# A nanobody against a Bacteroidota DUF493 protein

The target is a DUF493 domain-containing protein from Bacteroidota.

Target sequence: MEPSQFRDLLNENNAWPSVYMFKFICPSDASTIAEVKGLFQGEISDLVMRDSSNGNYVSITIKTRVHDAGEVITYYEKASHIKGLMAL

Starting nanobody, numbered sequentially along the chain: DVQLVESGGGLVQPGGSLRLSCAASGRSVGTLTVGWFRQAPGKEREFVVAISVLGSTDDAVSLEGRFTISRDNAKNTVYLQINSLRPEDTAVYYCASLDPRRGRYSFEPDDMGYWGQGTLVTVSS

Co-folded model of the target and the binder:
Amino acid sequence: MEPSQFRDLLNENNAWPSVYMFKFICPSDASTIAEVKGLFQGEISDLVMRDSSNGNYVSITIKTRVHDAGEVITYYEKASHIKGLMAL
Amino acid sequence: DVQLVESGGGLVQPGGSLRLSCAASGRSVGTLTVGWFRQAPGKEREFVVAISVLGSTDDAVSLEGRFTISRDNAKNTVYLQINSLRPEDTAVYYCASLDPRRGRYSFEPDDMGYWGQGTLVTVSS
Repeated sequence: MEPSQFRDLLNENNAWPSVYMFKFICPSDASTIAEVKGLFQGEISDLVMRDSSNGNYVSITIKTRVHDAGEVITYYEKASHIKGLMAL
Repeated sequence: DVQLVESGGGLVQPGGSLRLSCAASGRSVGTLTVGWFRQAPGKEREFVVAISVLGSTDDAVSLEGRFTISRDNAKNTVYLQINSLRPEDTAVYYCASLDPRRGRYSFEPDDMGYWGQGTLVTVSS
């Protein structure tokens, strides 16, 4: 999806500021999990983590207050640098 | 619900390339996180590569970037491009998708929601 298309979809489906929900599939690795949490620097409104059936992954759901679509896109860009992490 | 059908498997020589297709029906592939898995003889089914709804991709590090996933929304199809084929890549290849209704999600085979029936890739030694 083109970045401008994603920004438009965010603006069409949200009123800002709002609580936005991020979903990640993360390797079950303590340092990687810490990197994910660190992206949000304590701005987390809600955090749910669930182990995968065989324990090789952790699903991470983070809700955080965001002020505009640009902030959401910045979180996704930062997350893209974390090896082994998939943002959903 | 969604149905997935793989195609494109066959016999190839080492160093060759192959493109597998995963045709989806019942839902737009643009609304699914789709992954490719493989099962070699005598081994467990293992994760290869996935593409999210947002278009981000994630692959198994051990595959050294030889496997590339892509999506064509107009054809409702996900592709797996396999390059520099090796005999150890011989396996049945499956596409699978997450079930968006589940609260637990991962790339464990048991955590996937929908599966195709598989397509066999054989790399001659």

Every structure here is a computer model, and every effect on binding is predicted from those models rather than measured.

## CDR3 and CDR2 on the target's strands and loops

Round 1 makes S106V and E108F in CDR3. The binder's S106 rests against target S52 and Y57, while its E108 hydrogen-bonds along the target loop from S52 to N56. With this pair, binding is expected to fall far below that of the starting design, which remains the incumbent. The variant has no reliable pose. Phenylalanine cannot make the glutamate's side-chain hydrogen bonds, though valine may share the blame.

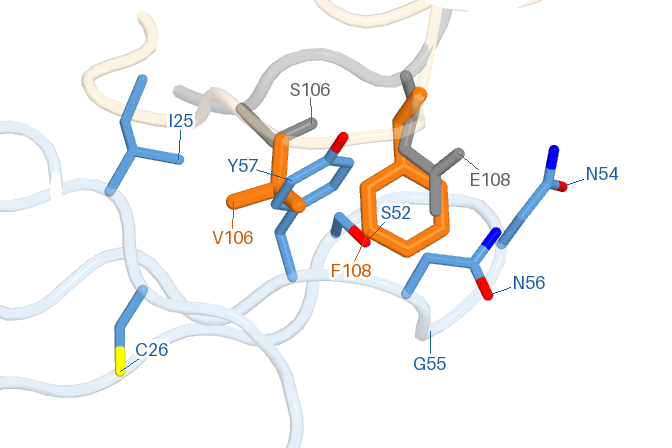
S106V and E108F on the earlier pose near target S52, N56 and Y57, with old side chains gray, new ones orange and target residues blue. The close-ups each come from a single predicted structure, whose polar contacts are dashed; only those that persist from model to model count as bonds in the text.

Round 2 combines A50W and Y105L. A50, in CDR2, grazes target M86. Y105 lies across target K23, I25, S59 and L88 and hydrogen-bonds to T61 and the I60 backbone. Predicted affinity is sharply reduced, and the model cannot place the binder with confidence. Tryptophan may be too large, or leucine may cover the strands less well than a flat ring.

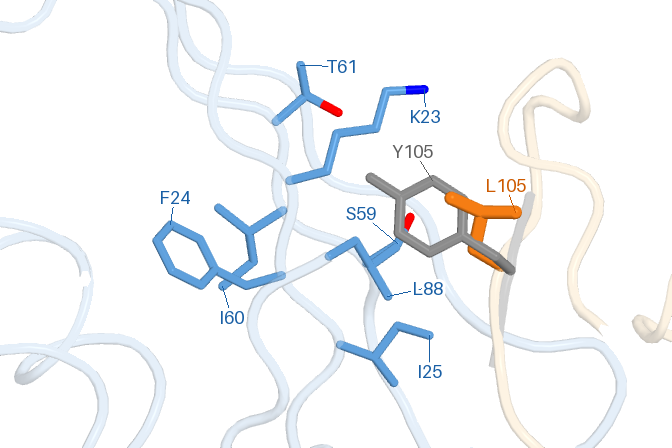
Y105L beside target K23, I25, S59, T61 and L88.

Round 3 brings T57L and F107L. The binder's T57 only brushes target M86, and F107 sits against target I25, Y57 and M86. In the prediction the changes help, and this variant becomes the incumbent. L57 now packs against target G84 and M86, while L107 keeps I25 and Y57 but lets go of M86. The binder's R104 also picks up target S53. Perhaps the leucines share this greasy patch more comfortably, but neither is tested alone.

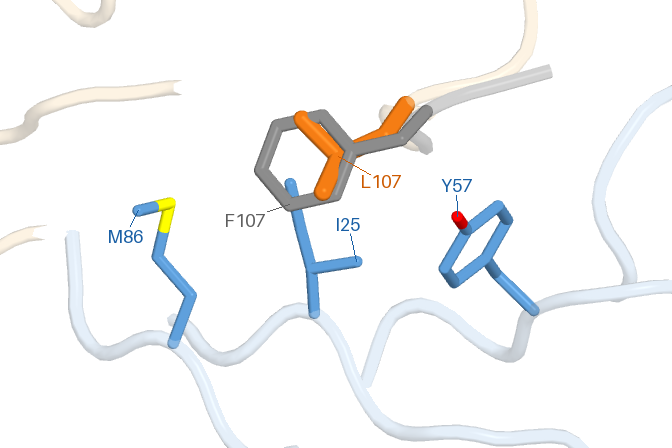
F107L with target I25, Y57 and M86.

Round 4 tries L54M and G103T. L54 nestles against the target's helical residues F6 and Y76 and against A87, while G103 skims target R50 and S59. The variant likely ranks below the incumbent as a binder. Both new residues keep the same neighbours, and R104 loses target S53. That explains little, although a more flexible methionine or a stiffer CDR3 backbone could carry a cost.

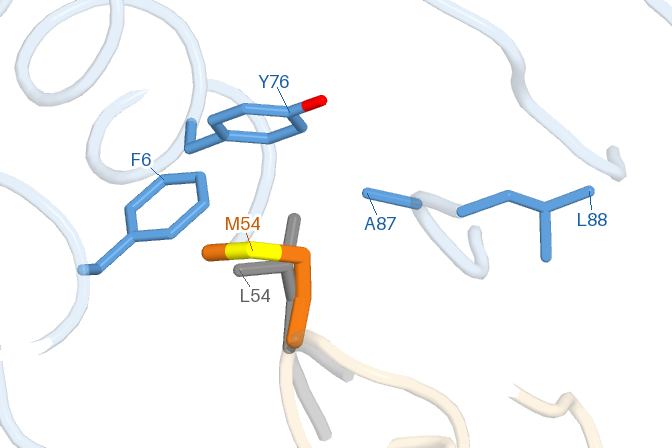
L54M with target F6, Y76, A87 and L88.

Round 5 makes V53P, L57T, P100T and E108Y. The binder's V53 and P100 lightly touch target M1 and K23 respectively, L57 leans on target G84 and M86, and E108 grips the target's S52–N56 loop. The variant is predicted to bind far more loosely, with no dependable pose. An aromatic at 108 again accompanies a loss, but adding one proline and removing another could also reshape both CDRs.

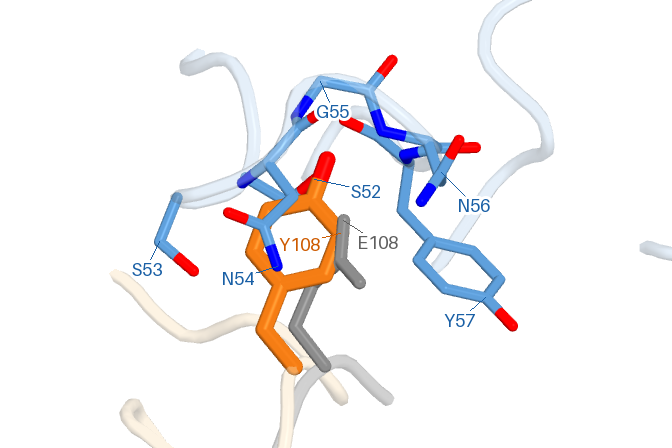
E108Y on the earlier pose, beside the target stretch from S52 to Y57.

Round 6 pairs A50L with S106A. The binder's A50 now packs against target M86, and S106 still meets target S52 and Y57. Here, computed binding gets much worse. The pose moves: L50 keeps M86, but A106 ends up against target R50. Despite new contacts elsewhere, Y105 leaves target I25 and E108 loses its hydrogen bond to target S52. Either mutation could be unseating CDR3.

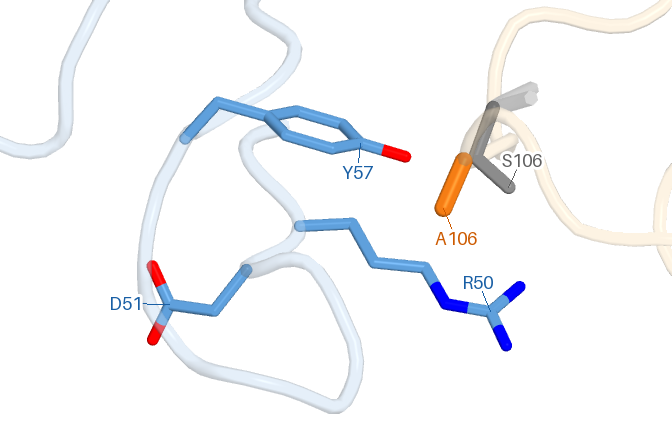
S106A near target R50, D51 and Y57, with the old binder laid onto the new pose.

## CDR3 around target R50 to Y57

Round 7 tests S106G and D111E. S106 lies against target S52 and Y57, and D111 hydrogen-bonds to both the side chain and the backbone of target S53. Binding is expected to drop steeply relative to the incumbent, and no convincing pose emerges. Glutamate keeps the charge but may overreach S53, while glycine may loosen the loop.

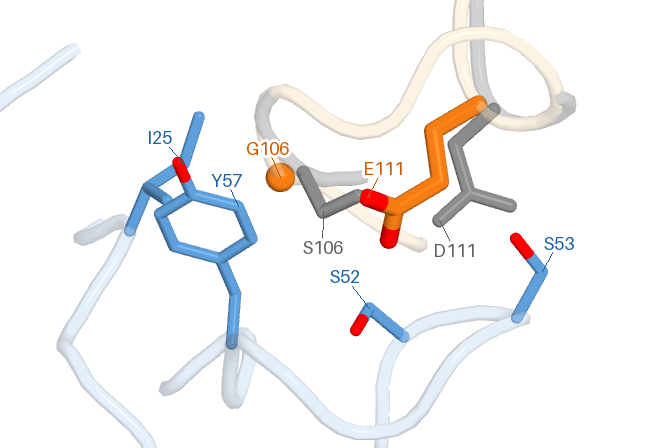
S106G and D111E on the earlier pose, near target I25, S52, S53 and Y57.

Round 8 makes V53L and Y105M. V53 has only glancing contact with target M1, whereas Y105 spans target K23, I25, S59 and L88 and bonds to I60 and T61. Modelled affinity is greatly reduced, and the binder's placement is uncertain. Alongside round 2, this suggests that 105 needs a ring, although both rounds also alter CDR2.

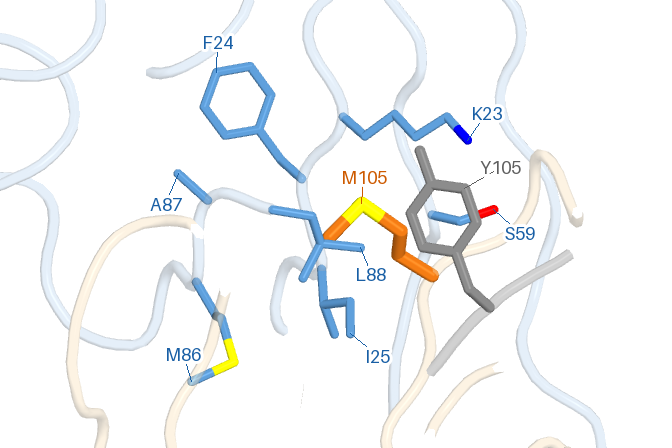
Y105M on the earlier pose, among target K23, I25, S59 and L88.

Round 9 is R104H alone. The binder's R104 packs against target R50 and S53. The change appears to hurt predicted binding badly. The binder shifts, and H104 retains only R50. A short, rigid, polar ring may fit this spot less well than the flexible aliphatic stem of arginine.

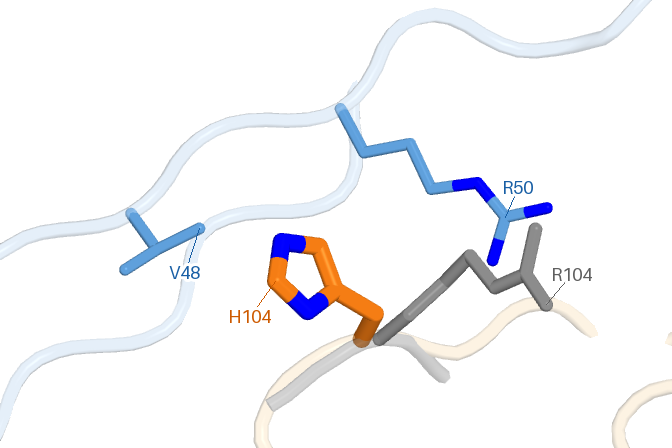
R104H near target V48 and R50, with the old binder laid onto the new pose.

Round 10 takes S106G by itself, removing the side chain that meets target S52 and Y57. The variant likely ranks far below the incumbent as a binder. G106 only skirts target I25, S52 and Y57, and in the altered pose the neighbouring Y105 trades target K23 and I25 for R50. Since the valine and alanine variants also fared poorly, I read this serine as a small polar residue that helps hold CDR3 in register.

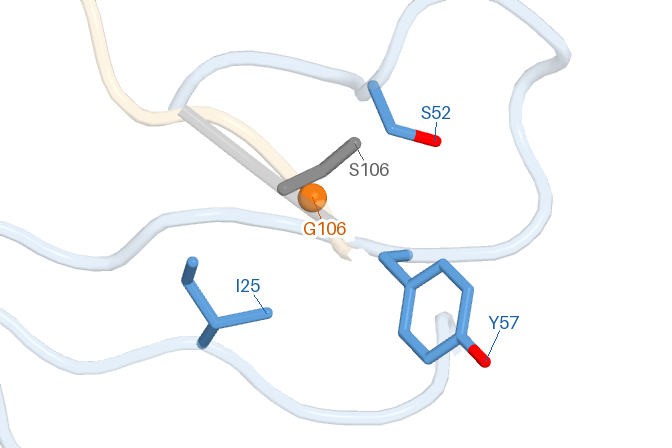
S106G with target I25, S52 and Y57.

Round 11 replaces two glycines, with G55V and G103D. G55 is just within reach of target M86, and G103 of target R50 and S59. The model has this variant binding much more weakly and finds no trustworthy pose. Such faint contacts do not account for the loss, but either glycine may allow a backbone turn or a close approach that a side chain disrupts.

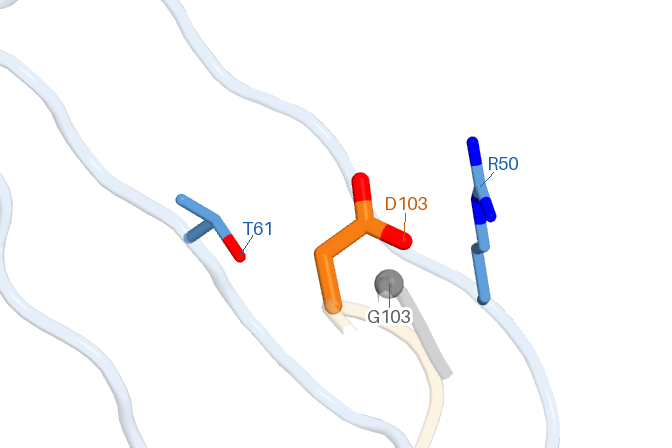
G103D on the earlier pose, near target R50 and T61.

Round 12 makes R104L, at the arginine lying against target R50 and S53. Predicted binding gets better, and L104 is carried forward in the new incumbent. Leucine packs against target R50 and S52, although Y105 loses its hydrogen bond to the target's I60 backbone. Removing a positive charge beside R50 probably helps. Given the histidine result, aliphatic shape seems to matter too.

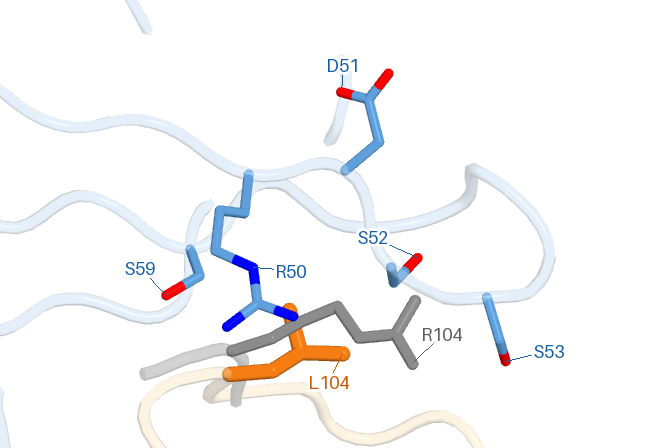
R104L with target R50, S52, S53 and S59.

## The target's strand face and C-terminal tail

Round 13 is L98I, at a CDR3 residue that just reaches target I25 and L88. Binding is expected to decrease greatly relative to the incumbent. I98 packs against L88, but the binder repositions: L54 loses target F6 and L88, and L104 loses target R50. Branching closer to the backbone may disturb the base of CDR3, so one firmer contact comes at the expense of others.

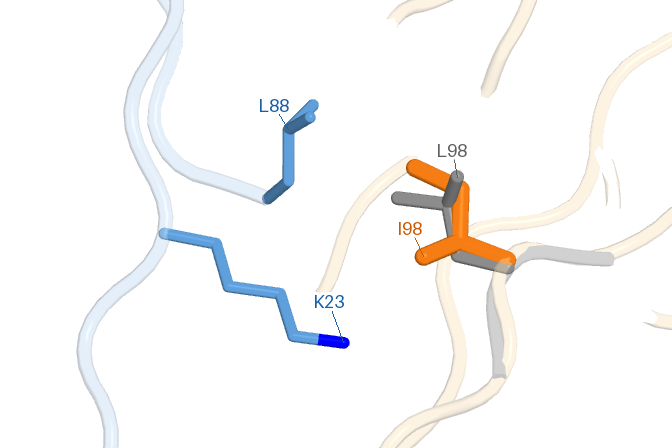
L98I near target K23 and L88, with the old binder laid onto the new pose.

Round 14 combines G103M and L104E. G103 sits lightly by target R50 and S59, and L104 packs against target R50 and S52. Computed affinity is much reduced. In a displaced pose, M103 reaches target M21, D46, V48, T61 and K63, while E104 meets V48 instead of pairing with R50. The binder's S52 loses target M86, and L107 loses target Y57. The methionine's new surface apparently cannot make up for the original fit.

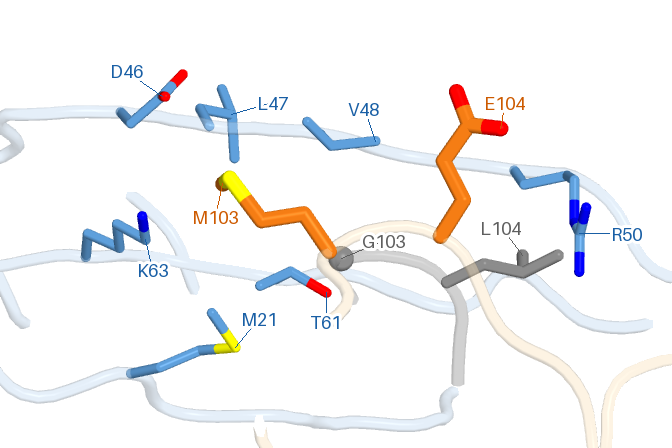
G103M and L104E near target M21, V48, R50 and T61, with the old binder laid onto the new pose.

Round 15 makes L57T, D58L, Y105F and E108D. The binder's L57 packs against target G84 and M86, and D58 has no consistent partner. Y105 covers target K23, I25, S59 and L88 and bonds to S59 and T61, while E108 holds the target's S52–N56 loop. Together the changes seem to help modelled binding, and all four pass into the new incumbent.

T57 retreats to light contact as L58 takes over target G84 and M86 and adds I25 and Y57. F105 keeps the ring's packing and the backbone bond to target S59, giving up the T61 bond. D108 now hydrogen-bonds to target S53, which D111 releases. Elsewhere, framework F47 meets target Y57 and the binder's S56 meets target M86. Swapping an acid for leucine beside a hydrophobic patch is an appealing explanation, but no mutation is isolated.

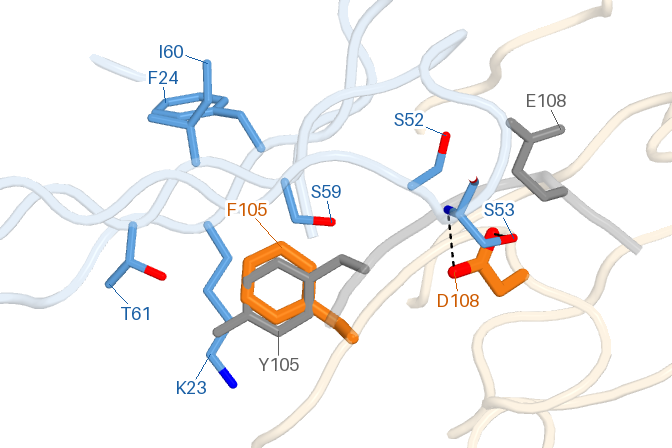
Y105F and E108D with target K23, S52, S53, S59 and T61.

Round 16 changes CDR2 with A50V, I51V, S52T and L54M. A50 packs against target M86, which I51 merely grazes. The binder's S52 contacts target M86 and L88 and hydrogen-bonds to the A87 backbone, and L54 touches target F6, Y76, A87 and L88. The variant is predicted to bind far less tightly. The pose slips, and neither valine holds a steady contact. T52 keeps its hydrogen bond, but M54 loses A87 and L88, and S56 loses its own bond to A87. Even conservative swaps, taken together, seem to spoil the fit around the target's tail.

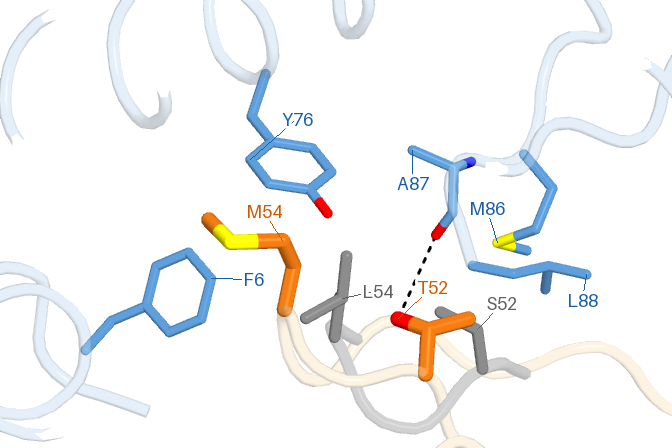
S52T and L54M with target F6, Y76, M86, A87 and L88.

Round 17 makes S52R, S56D, T57S and L58I. The binder's S52 and S56 both touch target M86 and hydrogen-bond to the A87 backbone. T57 brushes target L85 and M86, and L58 bridges target I25, Y57, G84 and M86. Predicted binding gets much worse, and the model settles on no clear pose. Charged side chains plausibly suit this snug, largely nonpolar site poorly, though isoleucine at 58 may also contribute.

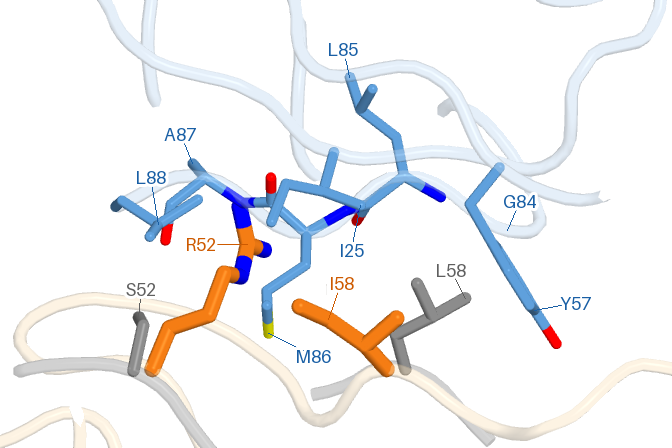
S52R and L58I on the earlier pose, near target I25, Y57, M86, A87 and L88.

## The whole interface

The best design is the one from round 15, with a confidently modelled interface and predicted binding far better than at the start. It carries D58L, R104L, Y105F, F107L and E108D, with position 57 back at threonine.

Its sequence: DVQLVESGGGLVQPGGSLRLSCAASGRSVGTLTVGWFRQAPGKEREFVVAISVLGSTLDAVSLEGRFTISRDNAKNTVYLQINSLRPEDTAVYYCASLDPRRGLFSLDPDDMGYWGQGTLVTVSS

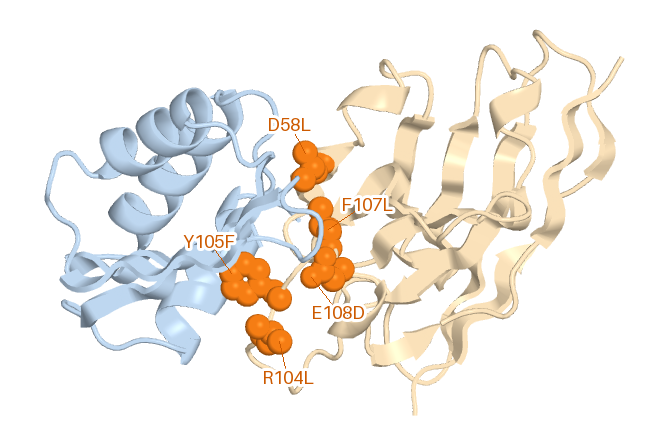
The final complex, with the target pale blue, the binder pale orange and side chains that differ from the start as orange spheres.

The predictions favor hydrophobic cover over target I25, Y57, M86 and L88. Leucines at binder positions 58 and 107 supply much of it, helped by F47 and a small A50, while L54 reaches target F6 and Y76. At 105 they favor an aromatic ring across target K23, I25, S59 and L88, and its hydroxyl appears dispensable. Near target R50, leucine at 104 is preferred to arginine or histidine.

The favored polar contacts come from small or acidic side chains: serines at binder 52 and 56 bonding to the target's A87 backbone, and an acid at 108 engaging the loop around target S53.

The clearest things to avoid, each tested alone, are glycine at 106, histidine at 104 and isoleucine at 98. The evidence is weaker, because it comes from combined mutations, against aromatics at 108, aliphatics at 105, methionine at 54, charges at 52 and 56, larger residues at 50, and replacing G55 or G103. Throughout, the predictions favor keeping CDR2 and CDR3 seated together, since every variant that shifts the pose fares much worse, whatever contacts it gains.